# Shaping a nanobody against an ArsR/SmtB family regulator

The target, a metalloregulator of the ArsR/SmtB transcription factor family: MENVKILKALAHPTRLHILSLLKSPAQSFTACNNLDKDAVGICVQEMTIVLNISQSTTSQHLSILHDAGLLTSTKIGKYTYFKRNETIIQQFADFVSKEI

The starting nanobody: QVQLQESGGGLVQAGGSLRLSCAASGRPISDFVMGWFRKAPGKEREFVAAIEPSGDTTYYADSVKGRFAFSRDNAKNTVYLQMNSLKPEDTAVYYCVAIDESGATPDNYKAKMYWGQGTQVTVSS

Modelled complex:
């Protein structure tokens, strides 16, 4: 069941922090220029700056969240951008409320 | 620095086709990754397609893959989005975008987007 994979993905303080930052991308990510962050999402490099950890560790956290379905990704040019998958997040919230 | 003007939108029945054009001025489109995004009512803008400056590589959102074809004509400074097998869920304002990644490196993110005004596509059932 996908819900166990989601629980495992959420069981890390950095990954919870990533999801929180992505709720308000324009407020959380001010270092990178000239992108509509709500339309496009946040790339690994931008997230790395805010988290202040290695880029490889950032990429691994984003990959774990993406593989669980909590993020969607889009490749445009040289970069991959991540956004919250609000449908999956809401479905998981409903599961927790009703079944646990 | 670059201005983009979309055209070719309109009303079409489900299953139909439209071809969007985006003419650029100020700078050559060969400087940019060119792209299309769309915004449906009550939804955020979403990625549709992108094409590399060389024209050799195109990327598509899963929802349009196999139905849409993106091409560039550097000589006319224009890009085209051929939209086939249109569905009501394709109804949106479609925006052309030019993405300048000059100076970008794996370690140093740089991207600047220039947006067009948008063209309405309406697909009736």
């Amino acid at each position: 069941m996908e819900n166990v994979k989601i629980l495992k993905a959420l069981a890390h303080p950095t990954r919870l922090h990533i999801l929180s930052l992505l709720k308000s991308p324009a407020q959380s990510f001010t270092a990178c220029n000239n992108l509509d962050k709500d339309a496009v999402g946040i790339c690994v490099q931008e997230m790395t700056i805010v988290l202040n950890i290695s880029q490889s560790t950032t990429s691994q956290h984003l990959s774990i969240l993406h593989d669980a379905g909590l993020l969607t990704s889009t490749k445009i040019g040289k970069y991959t951008y991540f956004k919250r998958n609000e449908t999956i997040i809401q479905q998981f919230a409903d599961f927790v409320s009703k079944e646990i | 620095q670059v201005q983009l003007q979309e055209s070719g939108g309109g009303l079409v029945q489900a299953g139909g086709s439209l071809r969007l054009s985006c003419a650029a001025s100020g700078r050559p489109i060969s400087d940019f990754v060119m792209g299309w995004f769309r915004k449906a009512p009550g939804k955020e803008r979403e990625f549709v397609a992108a094409i590399e400056p060389s024209g050799d590589t195109t990327y598509y959102a899963d929802s349009v893959k196999g139905r849409f074809a993106f091409s560039r004509d550097n000589a006319k400074n224009t890009v085209y989005l051929q939209m086939n097998s249109l569905k009501p869920e394709d109804t949106a304002v479609y925006y052309c975008v030019a993405i300048d990644e000059s100076g970008a490196t794996p370690d140093n993110y740089k991207a600047k987007m220039y947006w067009g005004q948008g063209t309405q596509v309406t697909v009736s059932s």

Numbering is sequential along each chain, not by an antibody scheme. The nanobody's framework meets target Asp36, Ala39, Val40, Thr74 and Ile76, while CDR3 reaches target Leu35, Cys43, Gln45, Gly77 to Tyr79, and Tyr81.

However plausible, every structure and binding effect here is computed, not measured. Each trial mutates the incumbent, the best nanobody so far, and is compared with it.

## Trial 1

Is p.Glu101Asn/p.Lys110Phe, in CDR3, likely to harm binding?

Result: Yes, likely harmful. Glu101 lies against target Gly77, Lys78 and Tyr79 and hydrogen-bonds to the Lys78 backbone, while Lys110 only grazes target Tyr79. The variant cannot be placed reliably, and neither mutation can be blamed individually.

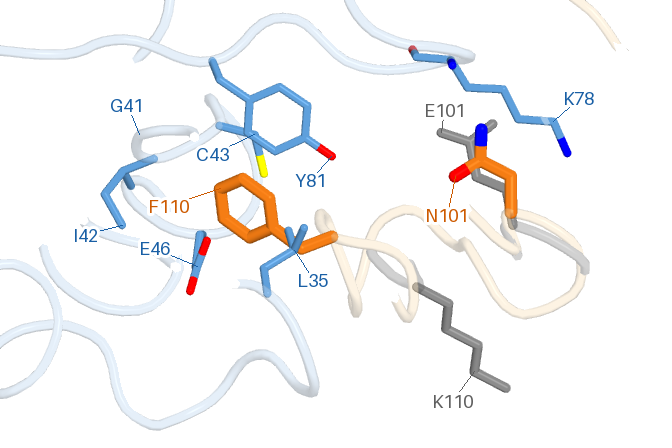
p.Glu101Asn/p.Lys110Phe overlaid on the incumbent's pose near target Lys78 and Tyr81, with old side chains gray, new ones orange and target residues blue. Only one of the repeated predictions is pictured each time, with dashes for its possible hydrogen bonds; a bond that most other predictions lack is treated as absent in the text.

## Trial 2

Does p.Ile99Val/p.Glu101Met, also in CDR3, improve recognition of the target?

Result: No, predicted recognition worsens. Valine shortens a side chain that scarcely reaches target Ile76, and methionine removes the carboxylate beside target Lys78. Either could matter, but no dependable pose emerges.

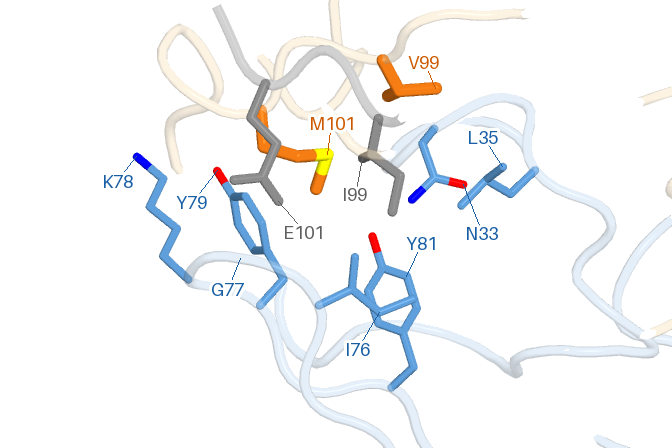
p.Ile99Val/p.Glu101Met near target Ile76, Lys78 and Tyr79.

## Trial 3

What is the binding outcome of p.Ile99Thr alone?

Result: A predicted reduction, again without a trustworthy pose. Although Ile99 only brushes target Ile76, a smaller, more polar residue may suit this greasy neighborhood poorly.

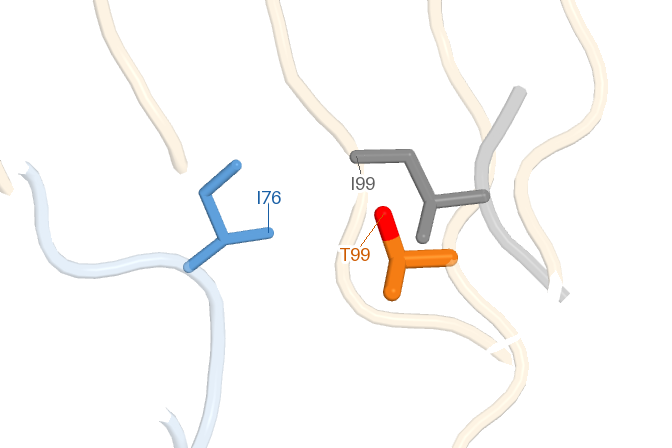
p.Ile99Thr beside target Ile76.

## Trial 4

Does p.Tyr109Met, in CDR3, hurt binding?

Result: Yes, it is predicted to hurt. Tyr109 rests on target Cys43, Gln45, Tyr79 and Tyr81, hydrogen-bonding to the last. Methionine has neither ring nor hydroxyl, which may explain why the variant's placement is uncertain.

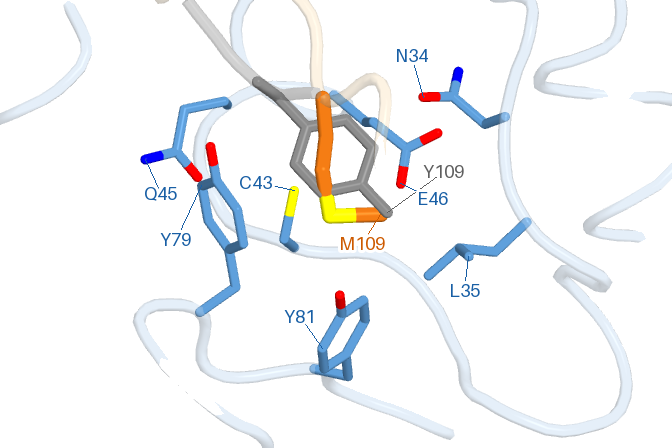
p.Tyr109Met among target Cys43, Gln45, Tyr79 and Tyr81.

## Trial 5

Is p.Lys110Met alone likely to be harmful?

Result: Yes, likely harmful, with no reliable pose. The lysine's faint contact with target Tyr79 does not explain the loss. The starting design remains the incumbent.

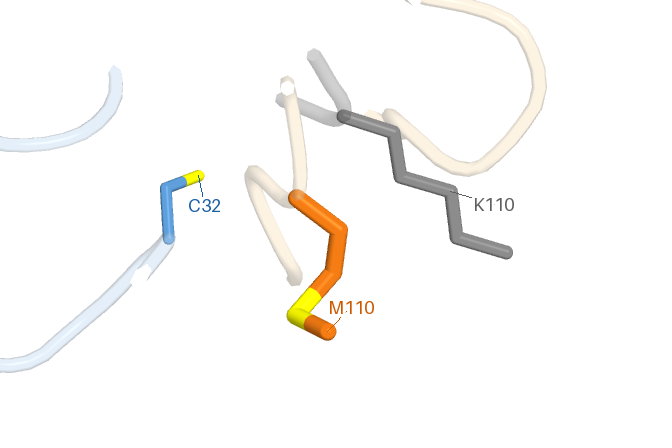
p.Lys110Met near target Cys32.

## Trial 6

Does p.Tyr59Arg, in CDR2, improve recognition?

Result: Yes, predicted recognition improves greatly. Tyrosine hardly reaches target Lys75, whereas arginine lies against it. The like charges should repel, so packing may outweigh that cost, though the contacts do not account for so large a gain. Arg59 is carried forward.

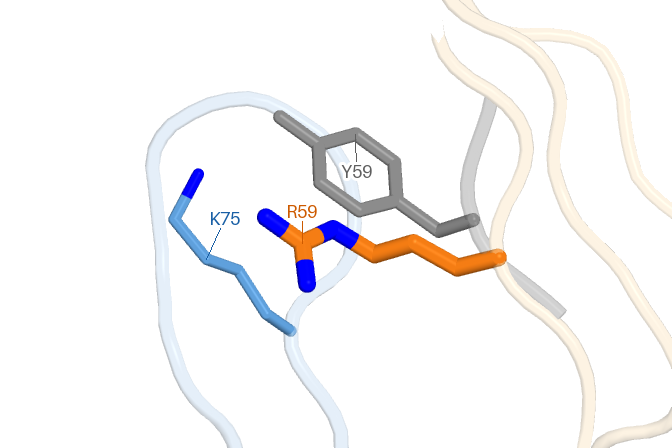
p.Tyr59Arg beside target Lys75.

## Trial 7

What is the binding outcome of p.Ile99Phe/p.Ala111Ile, both in CDR3?

Result: A predicted improvement. Phe99 spans target Leu35, Val40 and Ile76, a hydrophobic patch that Ile99 only skimmed. Residue 111 moves from target Leu35 to Tyr79. Binder Tyr109 gains target Ile49 but leaves Tyr81, and binder Lys110 loses a backbone hydrogen bond to target Tyr79.

Added nonpolar packing probably outweighs these losses, though the credit cannot be divided. Both mutations join the incumbent.

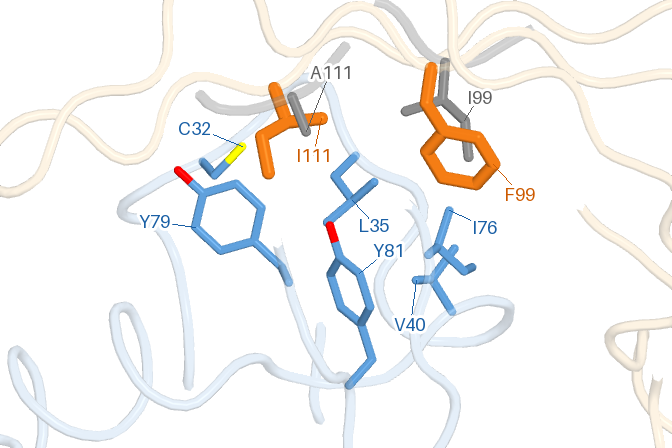
p.Ile99Phe/p.Ala111Ile among target Leu35, Val40, Ile76 and Tyr79.

## Trial 8

Does p.Lys110Asn hurt binding?

Result: No, predicted binding is essentially unchanged. Lys110 now grazes target Cys32 and Asn34. Asn110 forms a backbone hydrogen bond with Cys32 and binder Ile111 gains target Leu35, but binder Met113 loses its backbone bond to Asn34. These changes may cancel, and Lys110 stays.

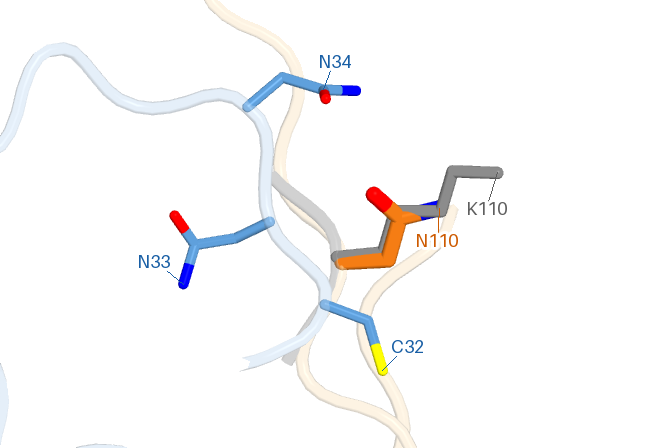
p.Lys110Asn beside target Cys32, Asn33 and Asn34.

## Trial 9

Is p.Val33Ser, in CDR1, likely to be harmful?

Result: Yes, likely harmful. Valine sits against target Gly77, while serine makes only glancing contact with Gly77 and Ile76. Binder Tyr109 also loses target Ile49. A snug fit against the glycine seems to matter.

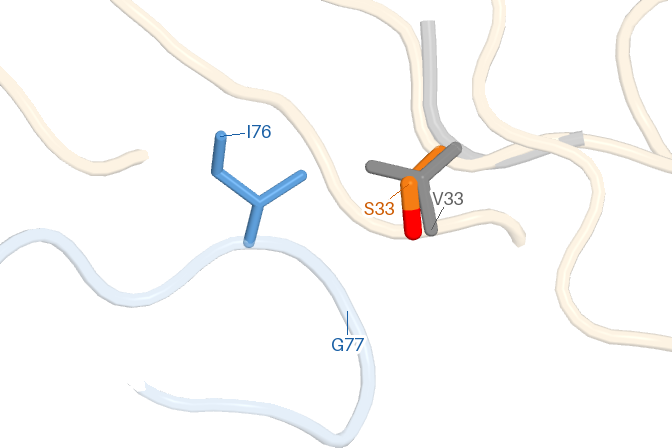
p.Val33Ser beside target Ile76 and Gly77.

## Trial 10

Does p.Phe99Tyr/p.Ile111Phe improve recognition?

Result: No, predicted recognition worsens sharply. Tyr99 keeps target Ile76 and hydrogen-bonds to target Tyr81, but gives up Leu35 and Val40. Phe111 still meets target Tyr79, while binder Lys112 and Met113 lose their hold on target Asn34. The hydroxyl may draw the ring off its hydrophobic patch, or the bulkier residue 111 may shift the loop.

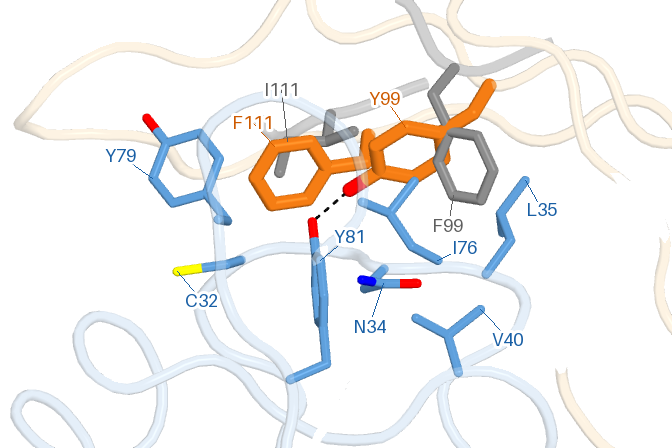
p.Phe99Tyr/p.Ile111Phe among target Leu35, Val40, Ile76, Tyr79 and Tyr81.

## Trial 11

What is the binding outcome of p.Glu52Ser, in CDR2?

Result: No meaningful shift is predicted. Glutamate only skims target Gly77, and serine makes no lasting contact, so the position appears peripheral. Binder Tyr109 loses target Ile49 without evident cost. The incumbent keeps Glu52.

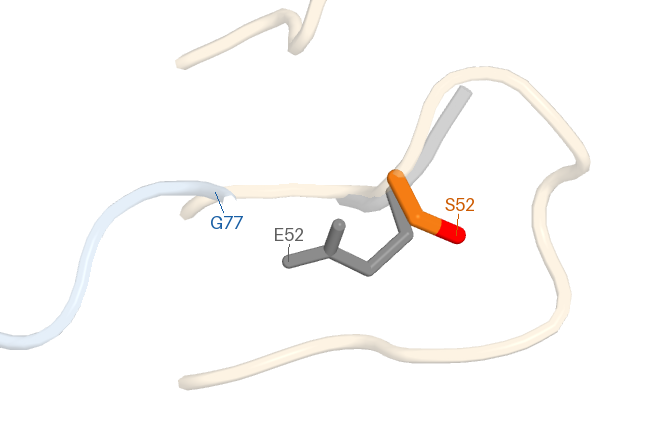
p.Glu52Ser near target Gly77.

## Trial 12

Does p.Glu101Asp hurt binding?

Result: Yes, it is expected to hurt. Aspartate keeps the charge, the contact with target Lys78 and the bond to its backbone, but loses Gly77 and Tyr79. Binder Phe37, Arg45 and Tyr109 also lose target Ile76, Ala39 and Ile49, respectively. Glutamate's reach seems to matter along with its chemistry.

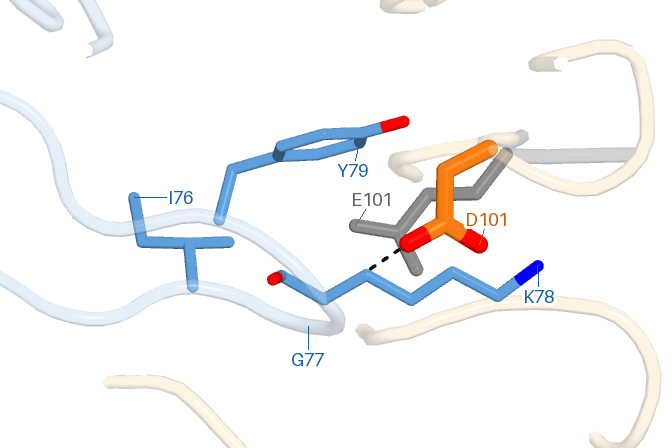
p.Glu101Asp beside target Gly77, Lys78 and Tyr79.

## Trial 13

Is p.Ala104Ser/p.Tyr109Glu, both in CDR3, likely to be harmful?

Result: Yes, likely harmful. Residue 104 meets target Tyr79 either way. Residue 109 trades target Gln45 and Ile49 for Cys43 and Tyr79, bringing a negative charge close to target Glu46. Binder Thr105 gains a backbone bond to Tyr79, while Met113 loses its bond to target Asn34. Repulsion is a plausible cause, though this pair cannot isolate it.

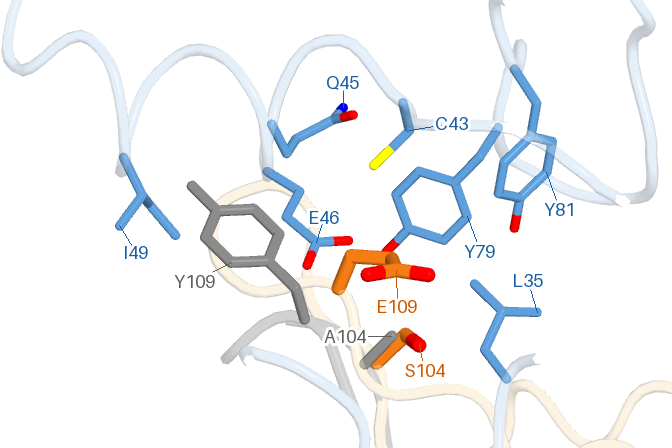
p.Ala104Ser/p.Tyr109Glu near target Gln45, Glu46, Ile49 and Tyr79.

## Trial 14

Does p.Val33Leu/p.Lys112His, in CDR1 and CDR3, improve recognition?

Result: No, predicted recognition worsens. Leu33 rests on target Ile76 instead of Gly77, while His112 retains lysine's contact with target Asn34. As with serine, leaving Gly77 may be costly, but the histidine could also contribute.

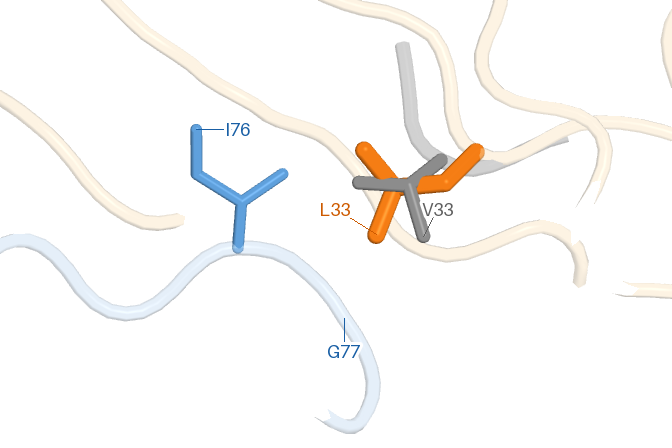
p.Val33Leu beside target Ile76 and Gly77.

## Trial 15

What is the binding outcome of p.Asn108Phe, in CDR3?

Result: A predicted improvement. In the incumbent, Asn108 has no steady partner. Phenylalanine nestles among target Ala31, Cys43, Gln45, Glu46, Ile49 and Tyr79. Burying this ring probably more than repays binder Ala104's loss of Tyr79 and Tyr109's loss of Gln45. Phe108 is carried forward.

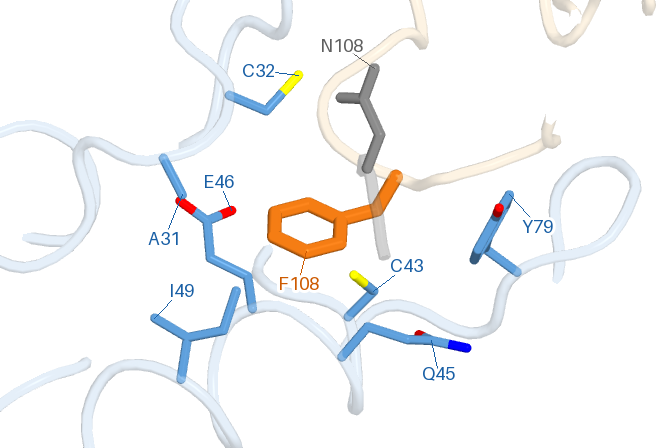
p.Asn108Phe among target Ala31, Cys43, Gln45, Glu46, Ile49 and Tyr79, with the earlier binder overlaid on the new pose.

## Trial 16

Does p.Tyr109Arg hurt binding?

Result: No, predicted binding is essentially unchanged. Tyr109 now just brushes target Ala31 and Cys32, and arginine rests on Ala31. Phe108 occupies much of the tyrosine's former site, which may explain why replacement is now tolerated. Tyr109 stays.

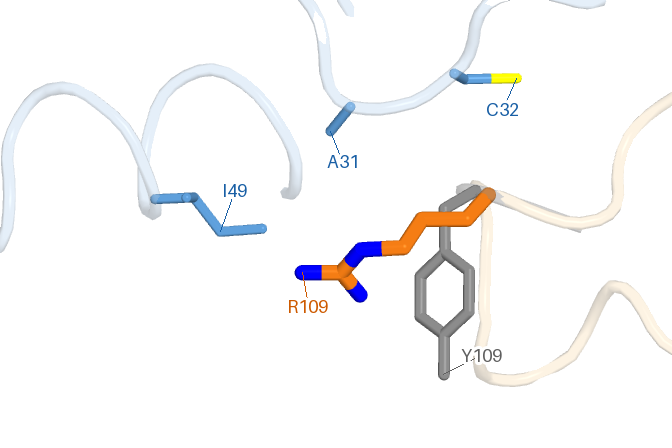
p.Tyr109Arg near target Ala31, Cys32 and Ile49.

## What this target wants

The best design, from trial 15, carries p.Tyr59Arg/p.Ile99Phe/p.Asn108Phe/p.Ala111Ile. It is predicted to bind far better than the start, with a confidently modelled interface.

Its sequence: QVQLQESGGGLVQAGGSLRLSCAASGRPISDFVMGWFRKAPGKEREFVAAIEPSGDTTRYADSVKGRFAFSRDNAKNTVYLQMNSLKPEDTAVYYCVAFDESGATPDFYKIKMYWGQGTQVTVSS

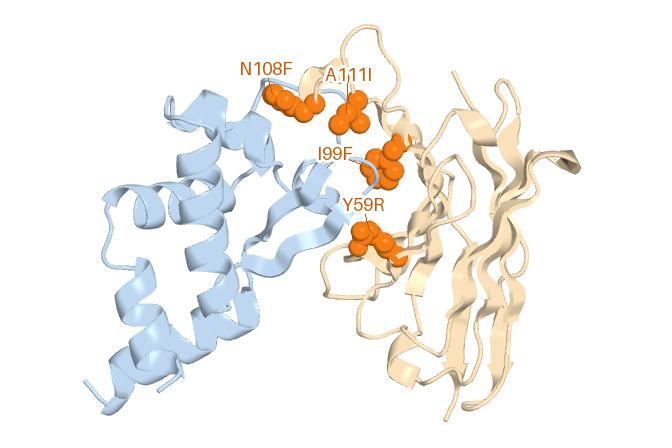
The final complex, with the target pale blue, the binder pale orange and side chains that differ from the start as orange spheres.

The predictions favor hydrophobic packing from CDR3: Phe99 on target Leu35, Val40 and Ile76, Phe108 between target Cys43, Ile49 and Tyr79, and Ile111 on target Leu35 and Tyr79. They also favor Val33 against target Gly77, the full reach of Glu101 at the target's Lys78 backbone, and Arg59 along target Lys75 despite the shared charge.

Several unmutated residues complete the modelled interface. Framework Phe37, Phe47 and Trp115 cover target Ala39, Val40, Thr74 and Ile76 between them, Arg45 forms a salt bridge with target Asp36, and Met113 bonds to the backbone of target Asn34.

The predictions argue against small or polar residues at binder position 99, serine at 33, shortening Glu101, methionine at 110 and, more tentatively, a negative charge near target Glu46. Position 52 appears to leave some freedom, as does 109 once Phe108 is in place.